The target is a DUF2769 domain-containing protein from Methanosarcina, or possibly one domain of it. Its binding site spans helices and loops and mixes nonpolar side chains with polar and charged ones.

Target sequence: MEGTTHTLPITKQEEIVTQMCICPDCPSWIEGGERGGFCFETIPKSRYISEEKGCICSSCPVANRVGFSDSYYCTREPEEK

Starting design, an 83-residue minibinder: GPLNASNYSAKTRALINETWDIMFALLENPKDKKISPKDSWRRILRLRREIIKEAGKSATARHILRIQLRKAKKIVKRAKLLQ

Predicted structure:
Amino acid sequence: MEGTTHTLPITKQEEIVTQMCICPDCPSWIEGGERGGFCFETIPKSRYISEEKGCICSSCPVANRVGFSDSYYCTREPEEK
Amino acid sequence: GPLNASNYSAKTRALINETWDIMFALLENPKDKKISPKDSWRRILRLRREIIKEAGKSATARHILRIQLRKAKKIVKRAKLLQ
Repeated sequence: MEGTTHTLPITKQEEIVTQMCICPDCPSWIEGGERGGFCFETIPKSRYISEEKGCICSSCPVANRVGFSDSYYCTREPEEK
Repeated sequence: GPLNASNYSAKTRALINETWDIMFALLENPKDKKISPKDSWRRILRLRREIIKEAGKSATARHILRIQLRKAKKIVKRAKLLQ
């Protein structure tokens, strides 16, 4: 259970995103009411972010927690995560 | 130029990640008496000083430090209220 963040209950994912997600502080971020958390497979790609203007995912606590080291999850559909 | 995590060393990245780990421990274990919010705050501030020493000239590291401080204040305060 604790060893696989990809299978966390939705309420846990929401808490982690609310408290720890740094997508809103990312250079590529475009404000439009989204909360972030794009590294989770349950979260669709951003409706607003389409340009790669810099990425801090390698230093992101949420991305590191789910075990991903890729970048620009915000432009990736769930099946690409 | 744009912010990029590659602008700082592996040592700096490890220190940044250790800070995140302390914050996760507080977030995920709000009732665990072995995880003191006060001690956690002191450890976070010590790690912050080490990151500044190691990578104070890195724009990306400084950006991450600002985020960490803002979130740590919130998470520590929440943990104190829950314990």

All structures and effects on binding here are computed predictions, presumably reasonable but not measured. Each mutant is made from the working design, the best binder so far, and compared with it. Target residues are marked as such, and all others belong to the binder.

## Mutant 1

Q: What happens with Ala5Asn in the opening loop, Ile16Tyr in helix 1 and Lys71Trp in helix 3?

A: Predicted affinity decreases sharply, so the starting design stays. Lys71 hydrogen-bonds to the backbone of target Gln19 and Cys21, whereas tryptophan only packs in that area. Tyr16 gains a hydrogen bond to the backbone of target Ser59, but the binder shifts, and Leu3, Tyr8 and Trp20 lose contacts. The bulky Trp71 may cause the shift, though it is not tested alone.

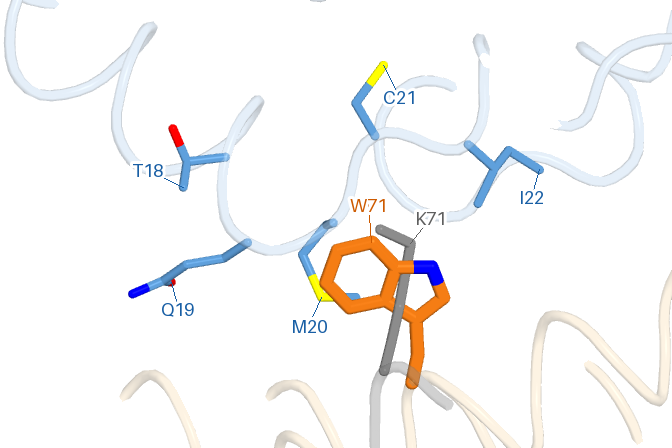
Lys71Trp near target Gln19, Met20, Cys21 and Ile22, with the old side chain gray, the new one orange and target residues blue. Here and below, any dashes link polar atoms that lie close in one sampled model; some don't hold up in repeat predictions, and the text doesn't count them.

## Mutant 2

Q: How does the binder fare with Ala5Thr, Glu28Asn in helix 1 and Ile64Thr in helix 3?

A: The combination is computed to be unfavorable and is dropped. Thr5 gains packing and a hydrogen bond to target Ser58. However, neutral Asn28 cannot keep the salt bridge to target Arg65, and the smaller Thr64 gives up isoleucine's fit against target Ile56 and Ser59. These losses presumably outweigh the gain.

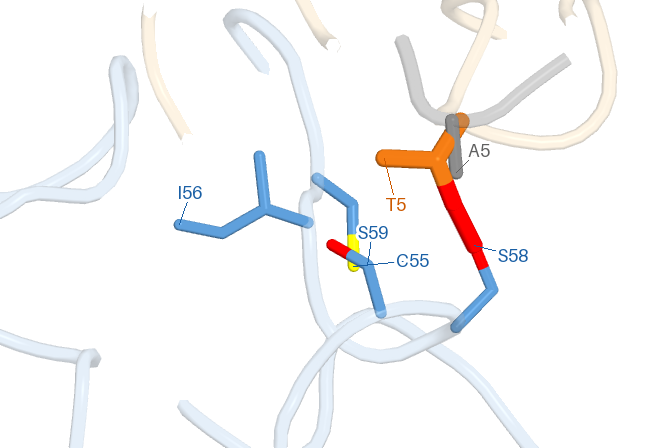
Ala5Thr beside target Cys55, Ile56, Ser58 and Ser59.

## Mutant 3

Q: What does Arg78Tyr, late in helix 3, do alone?

A: Predicted affinity is about the same, and Arg78 stays. Its salt bridge with target Glu15 disappears, and tyrosine finds no lasting partner. That bridge seems to contribute little, as is common when water competes for the charges.

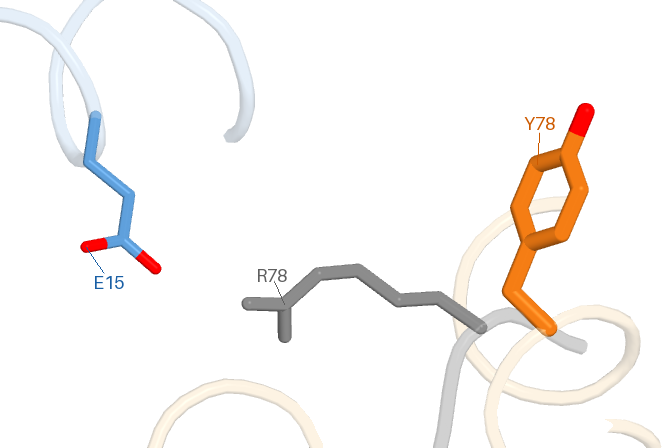
Arg78Tyr with target Glu15.

## Mutant 4

Q: What follows from Arg13Tyr and Phe24Gln in helix 1, plus His63Asn in helix 3?

A: The set is predicted to weaken binding greatly and is discarded. In the working design, Phe24 lies against target Ile16, Met20, Pro61 and Arg65, His63 hydrogen-bonds to the backbone of target Asp25, and Arg13 only grazes the surface. The mutant cannot be placed reliably, so its contacts are unknown. Putting polar glutamine on a largely nonpolar patch is one plausible cause.

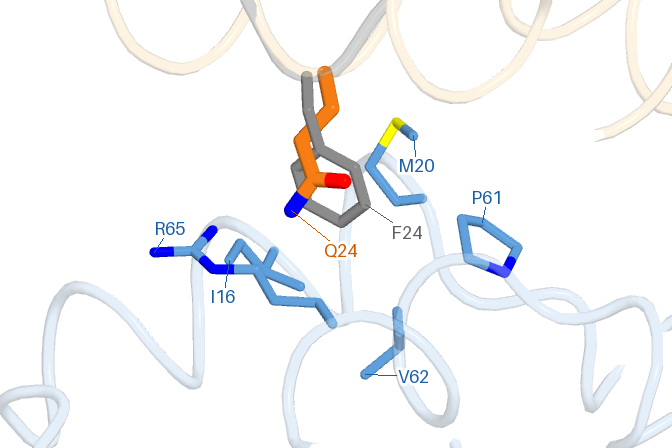
Phe24Gln among target Ile16, Met20, Pro61, Val62 and Arg65.

## Mutant 5

Q: How does His63Tyr compare by itself?

A: It is computed to be roughly neutral and is not adopted. Like histidine, tyrosine rests against target Asp25 and hydrogen-bonds to its backbone, so one polar ring appears to stand in for another.

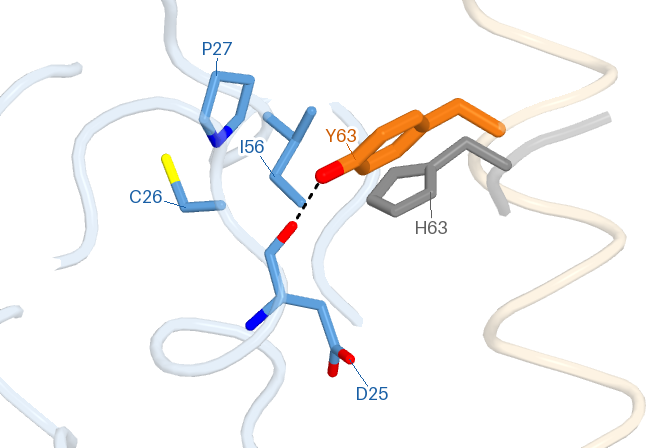
His63Tyr near target Asp25, Pro27 and Ile56.

## Mutant 6

Q: What comes of combining Phe24Ser, His63Lys and Ile64Phe?

A: Predicted affinity decreases steeply, and the working design stands. No trustworthy arrangement of the complex emerges. Serine is probably too small and polar to cover target Ile16, Met20 and Pro61 as Phe24 does, but the substitutions facing target Asp25 and Ile56 may also contribute.

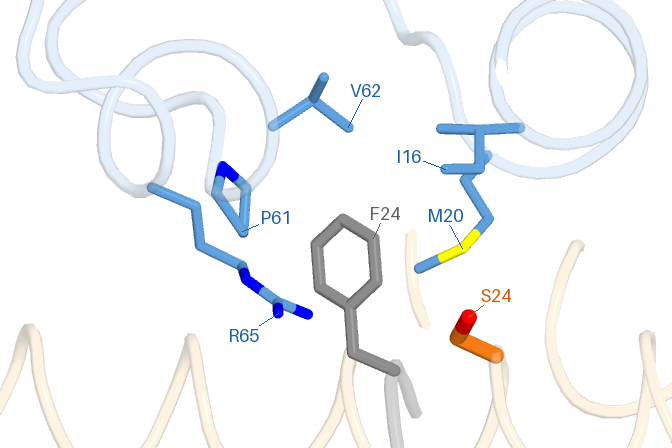
Phe24Ser with target Ile16, Met20, Pro61 and Arg65.

## Mutant 7

Q: What is the effect of Leu3Phe in the opening loop, with His63Leu and Arg78Asn?

A: Predicted affinity increases, and all three enter the working design. Phe3 keeps leucine's contact with target Pro27, reaches target Gly54 and forms a backbone-to-backbone hydrogen bond with target Cys55. Leu63 trades histidine's contacts with target Asp25 for packing against target Pro27 and Ile56, while Asn78 gives up the bridge to target Glu15. Better nonpolar coverage around the proline may explain the gain, but no single substitution can be credited.

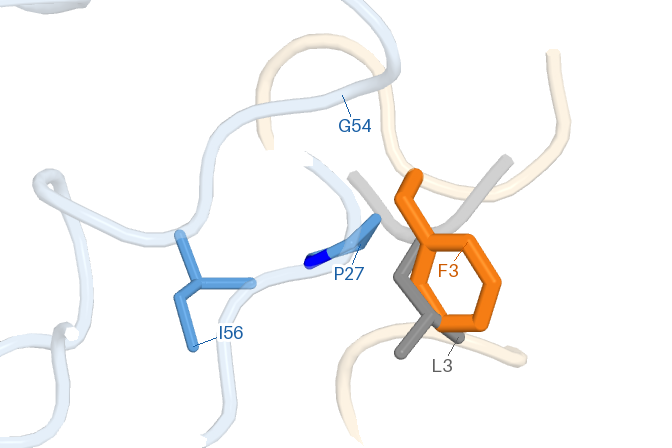
Leu3Phe beside target Pro27, Gly54 and Ile56.

## Mutant 8

Q: What does Asn17Leu do in helix 1?

A: It is predicted to strengthen binding and is carried forward. Asn17 hydrogen-bonds to target Asn64, whereas leucine packs against it. Elsewhere, Trp20 regains contact with target Ile22, and Lys71 loses its bond to target Cys21. A hydrogen bond at an interface must replace bonds to water, so burying a similarly sized nonpolar group may be worth more here.

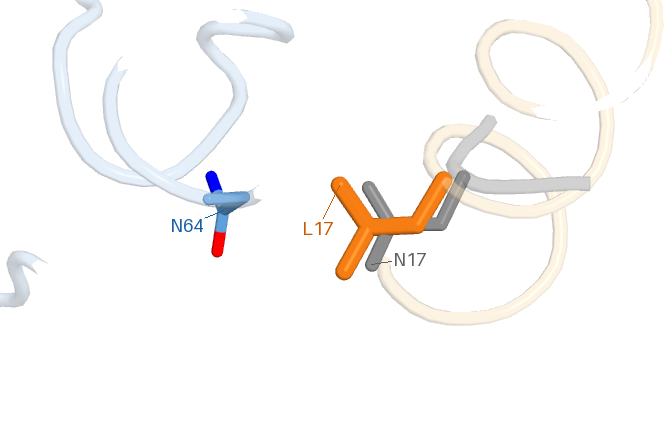
Asn17Leu next to target Asn64.

## Mutant 9

Q: What if Phe3Leu restores the original loop residue?

A: Predicted affinity hardly moves, and Phe3 stays. Leucine holds none of the contacts that Phe3 makes with target Pro27, Gly54 and Cys55. That loss does not explain the unchanged outcome, which suggests the ring is dispensable in this design.

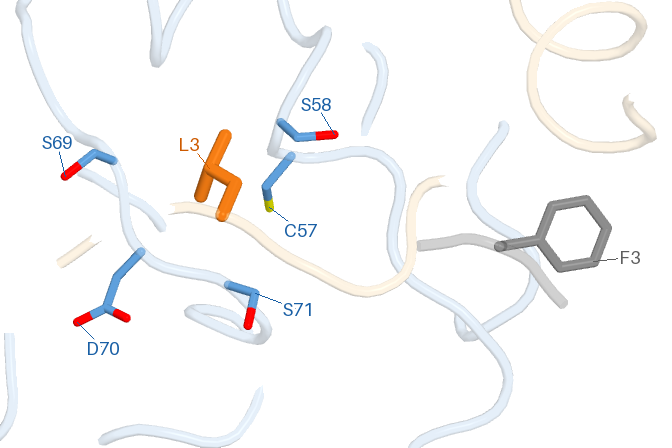
Phe3Leu, with the old binder laid onto the new pose, near target Cys57, Ser58, Ser69 and Asp70.

## Mutant 10

Q: How do Ala5Asp, Arg13Ser and Phe24Arg act together?

A: They are computed to be unfavorable and are left behind. Asp5 gains contact with target Cys55, but Ser13 loses the hydrogen bonds that Arg13 now makes to target Ser58 and Asn64. Arg24 abandons the nonpolar patch and puts a positive charge beside target Arg65. Lost packing and charge repulsion are both likely costs.

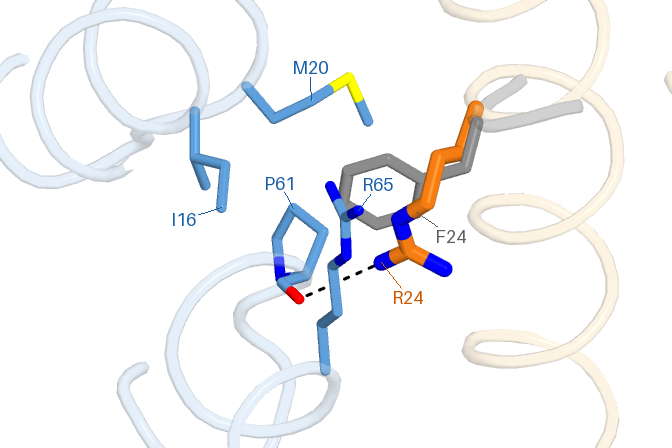
Phe24Arg among target Ile16, Met20, Pro61 and Arg65.

## Mutant 11

Q: What happens when Ala5Thr accompanies Trp20Val and Phe24Gln in helix 1?

A: Binding is predicted to weaken greatly, so none is kept. Trp20 normally lies against target Met20, Ile22 and Pro61 and hydrogen-bonds to the backbone of target Ser59, with Phe24 one helical turn away. The mutant's placement is too uncertain to read, but removing both rings plausibly hollows out the center of the interface.

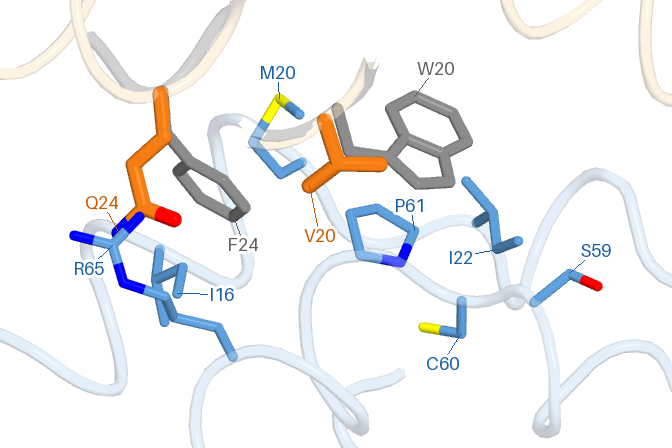
Trp20Val and Phe24Gln, laid onto the earlier design's pose, near target Met20, Ile22, Ser59 and Pro61.

## Mutant 12

Q: Where do Ala5Gln, Leu63Phe and Ile64Arg lead?

A: The result is computed to be strongly unfavorable and is set aside. Gln5 has no steady partner, and Phe63 loses leucine's packing against target Pro27 and Ile56. Arg64 keeps its neighbors and adds a hydrogen bond to target Ser59, yet the binder shifts and Phe3 and Tyr8 lose contacts. The larger helix 3 side chains may not fit the earlier arrangement.

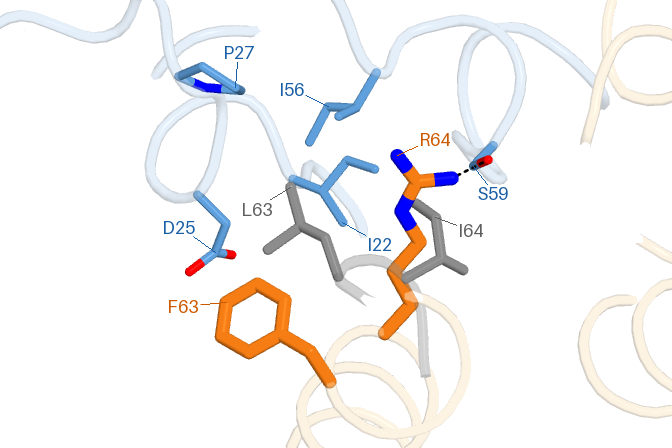
Ile64Arg and Leu63Phe with target Asp25, Pro27, Ile56 and Ser59.

## Mutant 13

Q: What do Phe3Leu, Ala5Ser and Leu63His do as a set?

A: Predicted affinity is essentially unchanged, and the working design stays. Leu3 touches target Pro27, both Leu3 and Ser5 pair their backbones with target Cys55, and His63 exchanges packing for its former hydrogen bond to target Asp25. Two substitutions from mutant 7 are thus reversed at little cost, perhaps because the new contacts compensate.

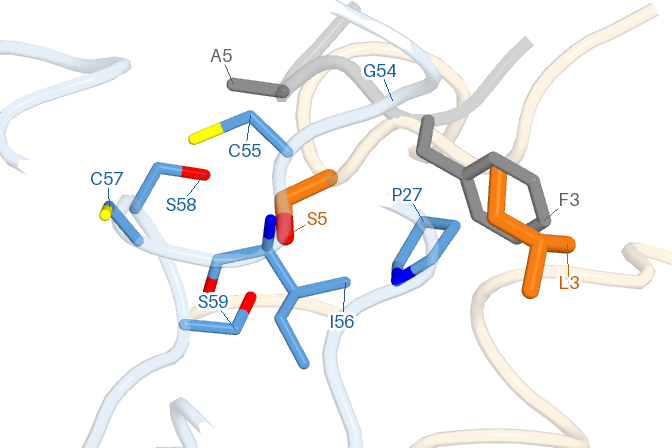
Phe3Leu and Ala5Ser along target Pro27, Gly54, Cys55 and Ser58.

## Mutant 14

Q: How does the binder respond to Phe3Gln, Leu17His and, in helix 3, Ile67Asn?

A: A large decrease in predicted affinity rules this mutant out. Gln3 loses hold of the target, and His17 only brushes target Asn64. Asn67 still touches target Ile22 but hydrogen-bonds to target Asp25 instead of packing there, while Trp20 moves off target Met20 and Ile22. Making three nonpolar positions polar at once probably undermines the packing.

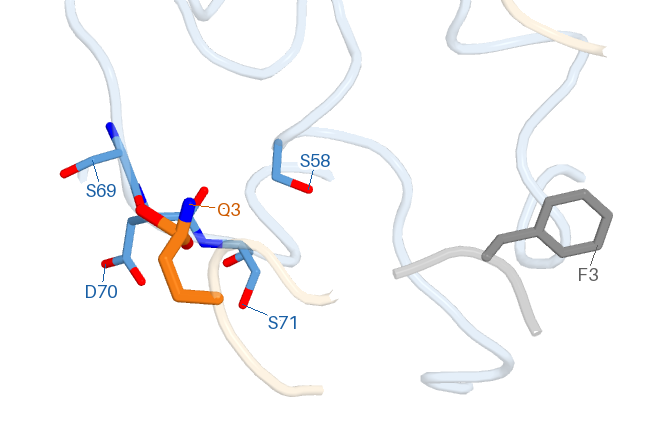
Phe3Gln, with the old binder laid onto the new pose, near target Ser58, Ser69, Asp70 and Ser71.

## Mutant 15

Q: What results from Asn4Val in the opening loop, with Trp20Leu and Leu63Lys?

A: They are predicted to weaken binding severely and are not retained. Asn4 has little contact to lose, and the mutant has no dependable placement to inspect. Leucine lacks tryptophan's broad ring and its hydrogen-bond donor, while Lys63 would bring charge toward target Pro27 and Ile56. Either could matter.

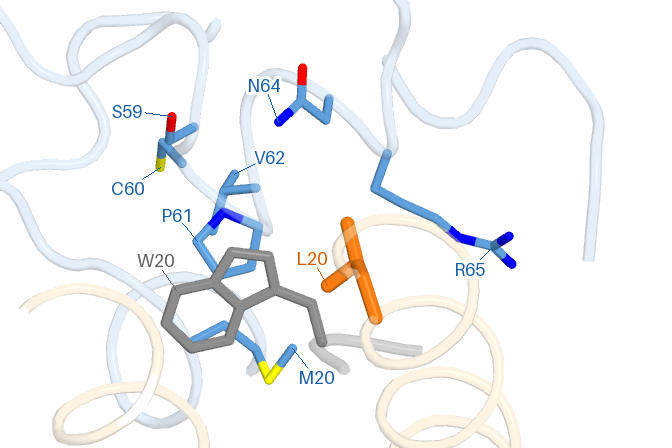
Trp20Leu among target Met20, Ser59, Pro61 and Asn64.

## Mutant 16

Q: What about Phe3Leu and Ser6Ala in the loop, together with Leu17Asn?

A: Predicted affinity decreases, so the working design holds. Leu3 keeps only the backbone bond to target Cys55, position 6 has no steady contact either way, and Asn17 returns from packing to hydrogen bonding with target Asn64. Since Phe3Leu alone is neutral and Asn17Leu alone is favorable, position 17 is the likeliest cause.

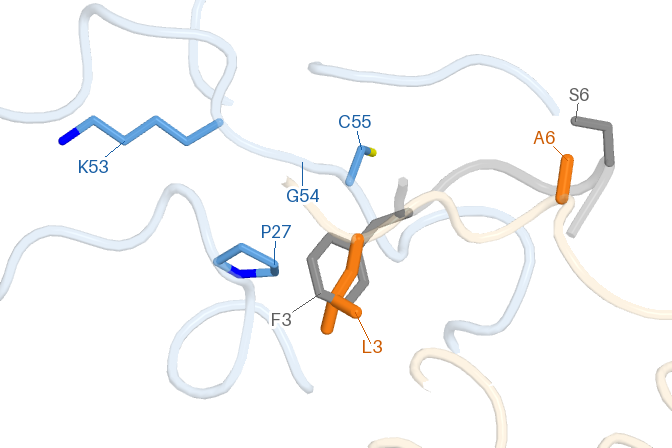
Phe3Leu and Ser6Ala near target Pro27, Lys53, Gly54 and Cys55.

## Mutant 17

Q: What follows from Ala5Ser, Arg13Gln and Phe24Trp?

A: The set is computed to be favorable and joins the working design. Trp24 keeps phenylalanine's contacts, extends to target Val62 and hydrogen-bonds to the backbone of target Pro61. Gln13 retains the bond to the backbone of target Ser58 and switches from target Asn64 to target Ser59, while Ser5, like alanine, only skims the surface. The larger ring with its NH donor is an appealing explanation, though it is not isolated.

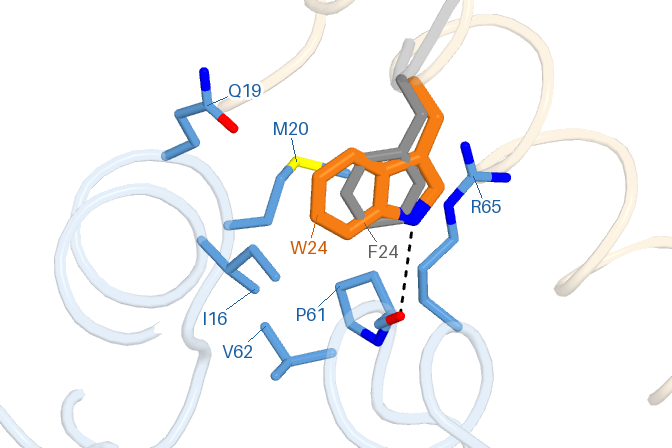
Phe24Trp among target Ile16, Met20, Pro61, Val62 and Arg65.

## Mutant 18

Q: What does Arg70His do in helix 3?

A: Predicted affinity stays about level, and Arg70 remains. Histidine loses the salt bridge to target Asp25 and makes no stable contact in its place. As at position 78, the charge pair appears to add little.

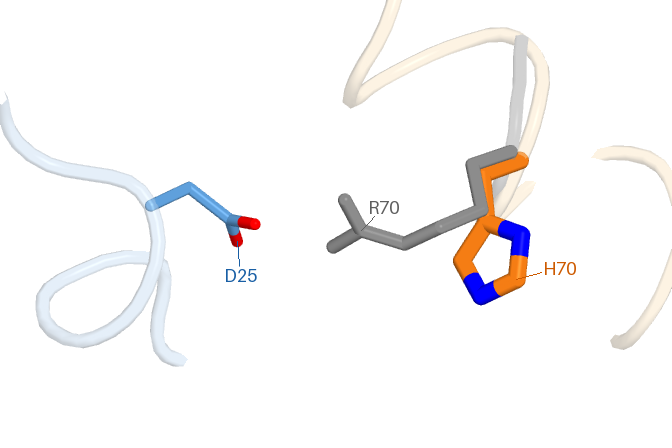
Arg70His with target Asp25.

## What the predictions favor

The best design overall is mutant 17, with predicted binding far stronger than at the start and a confidently modelled interface. It carries Leu3Phe, Ala5Ser, Arg13Gln, Asn17Leu, Phe24Trp, His63Leu and Arg78Asn.

Final sequence: GPFNSSNYSAKTQALILETWDIMWALLENPKDKKISPKDSWRRILRLRREIIKEAGKSATARLILRIQLRKAKKIVKNAKLLQ

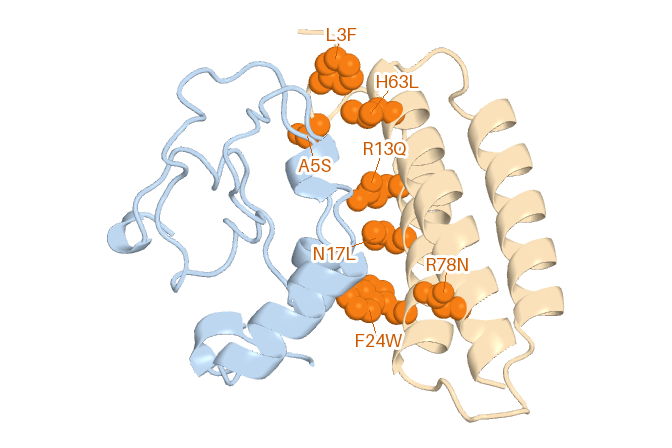
The whole final complex, with the target pale blue, the binder pale orange and side chains that differ from the start as orange spheres.

The predictions favor large aromatic side chains at binder positions 20 and 24, covering the patch around target Met20 and Pro61. Tryptophan seems to suit both because it packs broadly and also hydrogen-bonds to the target backbone. Leucine at 17, against target Asn64, is the one gain shown by a lone substitution.

Around this center, the favored design keeps Leu27, Ile64 and Ile67 for packing. Tyr8 and Gln13 hydrogen-bond to target Ser59, Glu28 pairs with target Arg65, and Lys71 reaches the backbone of target Cys21, although none of these is tested alone. There is more freedom at position 3 (phenylalanine or leucine) and position 63 (leucine, histidine or tyrosine), and the salt bridges from 70 and 78 each appear optional.

The warnings come from combined substitutions, so they are inferences. The predictions argue against shrinking position 20, placing a small, polar or positively charged residue at 24, exchanging the isoleucines at 64 and 67 for polar residues, and adding bulk at 64 or 71.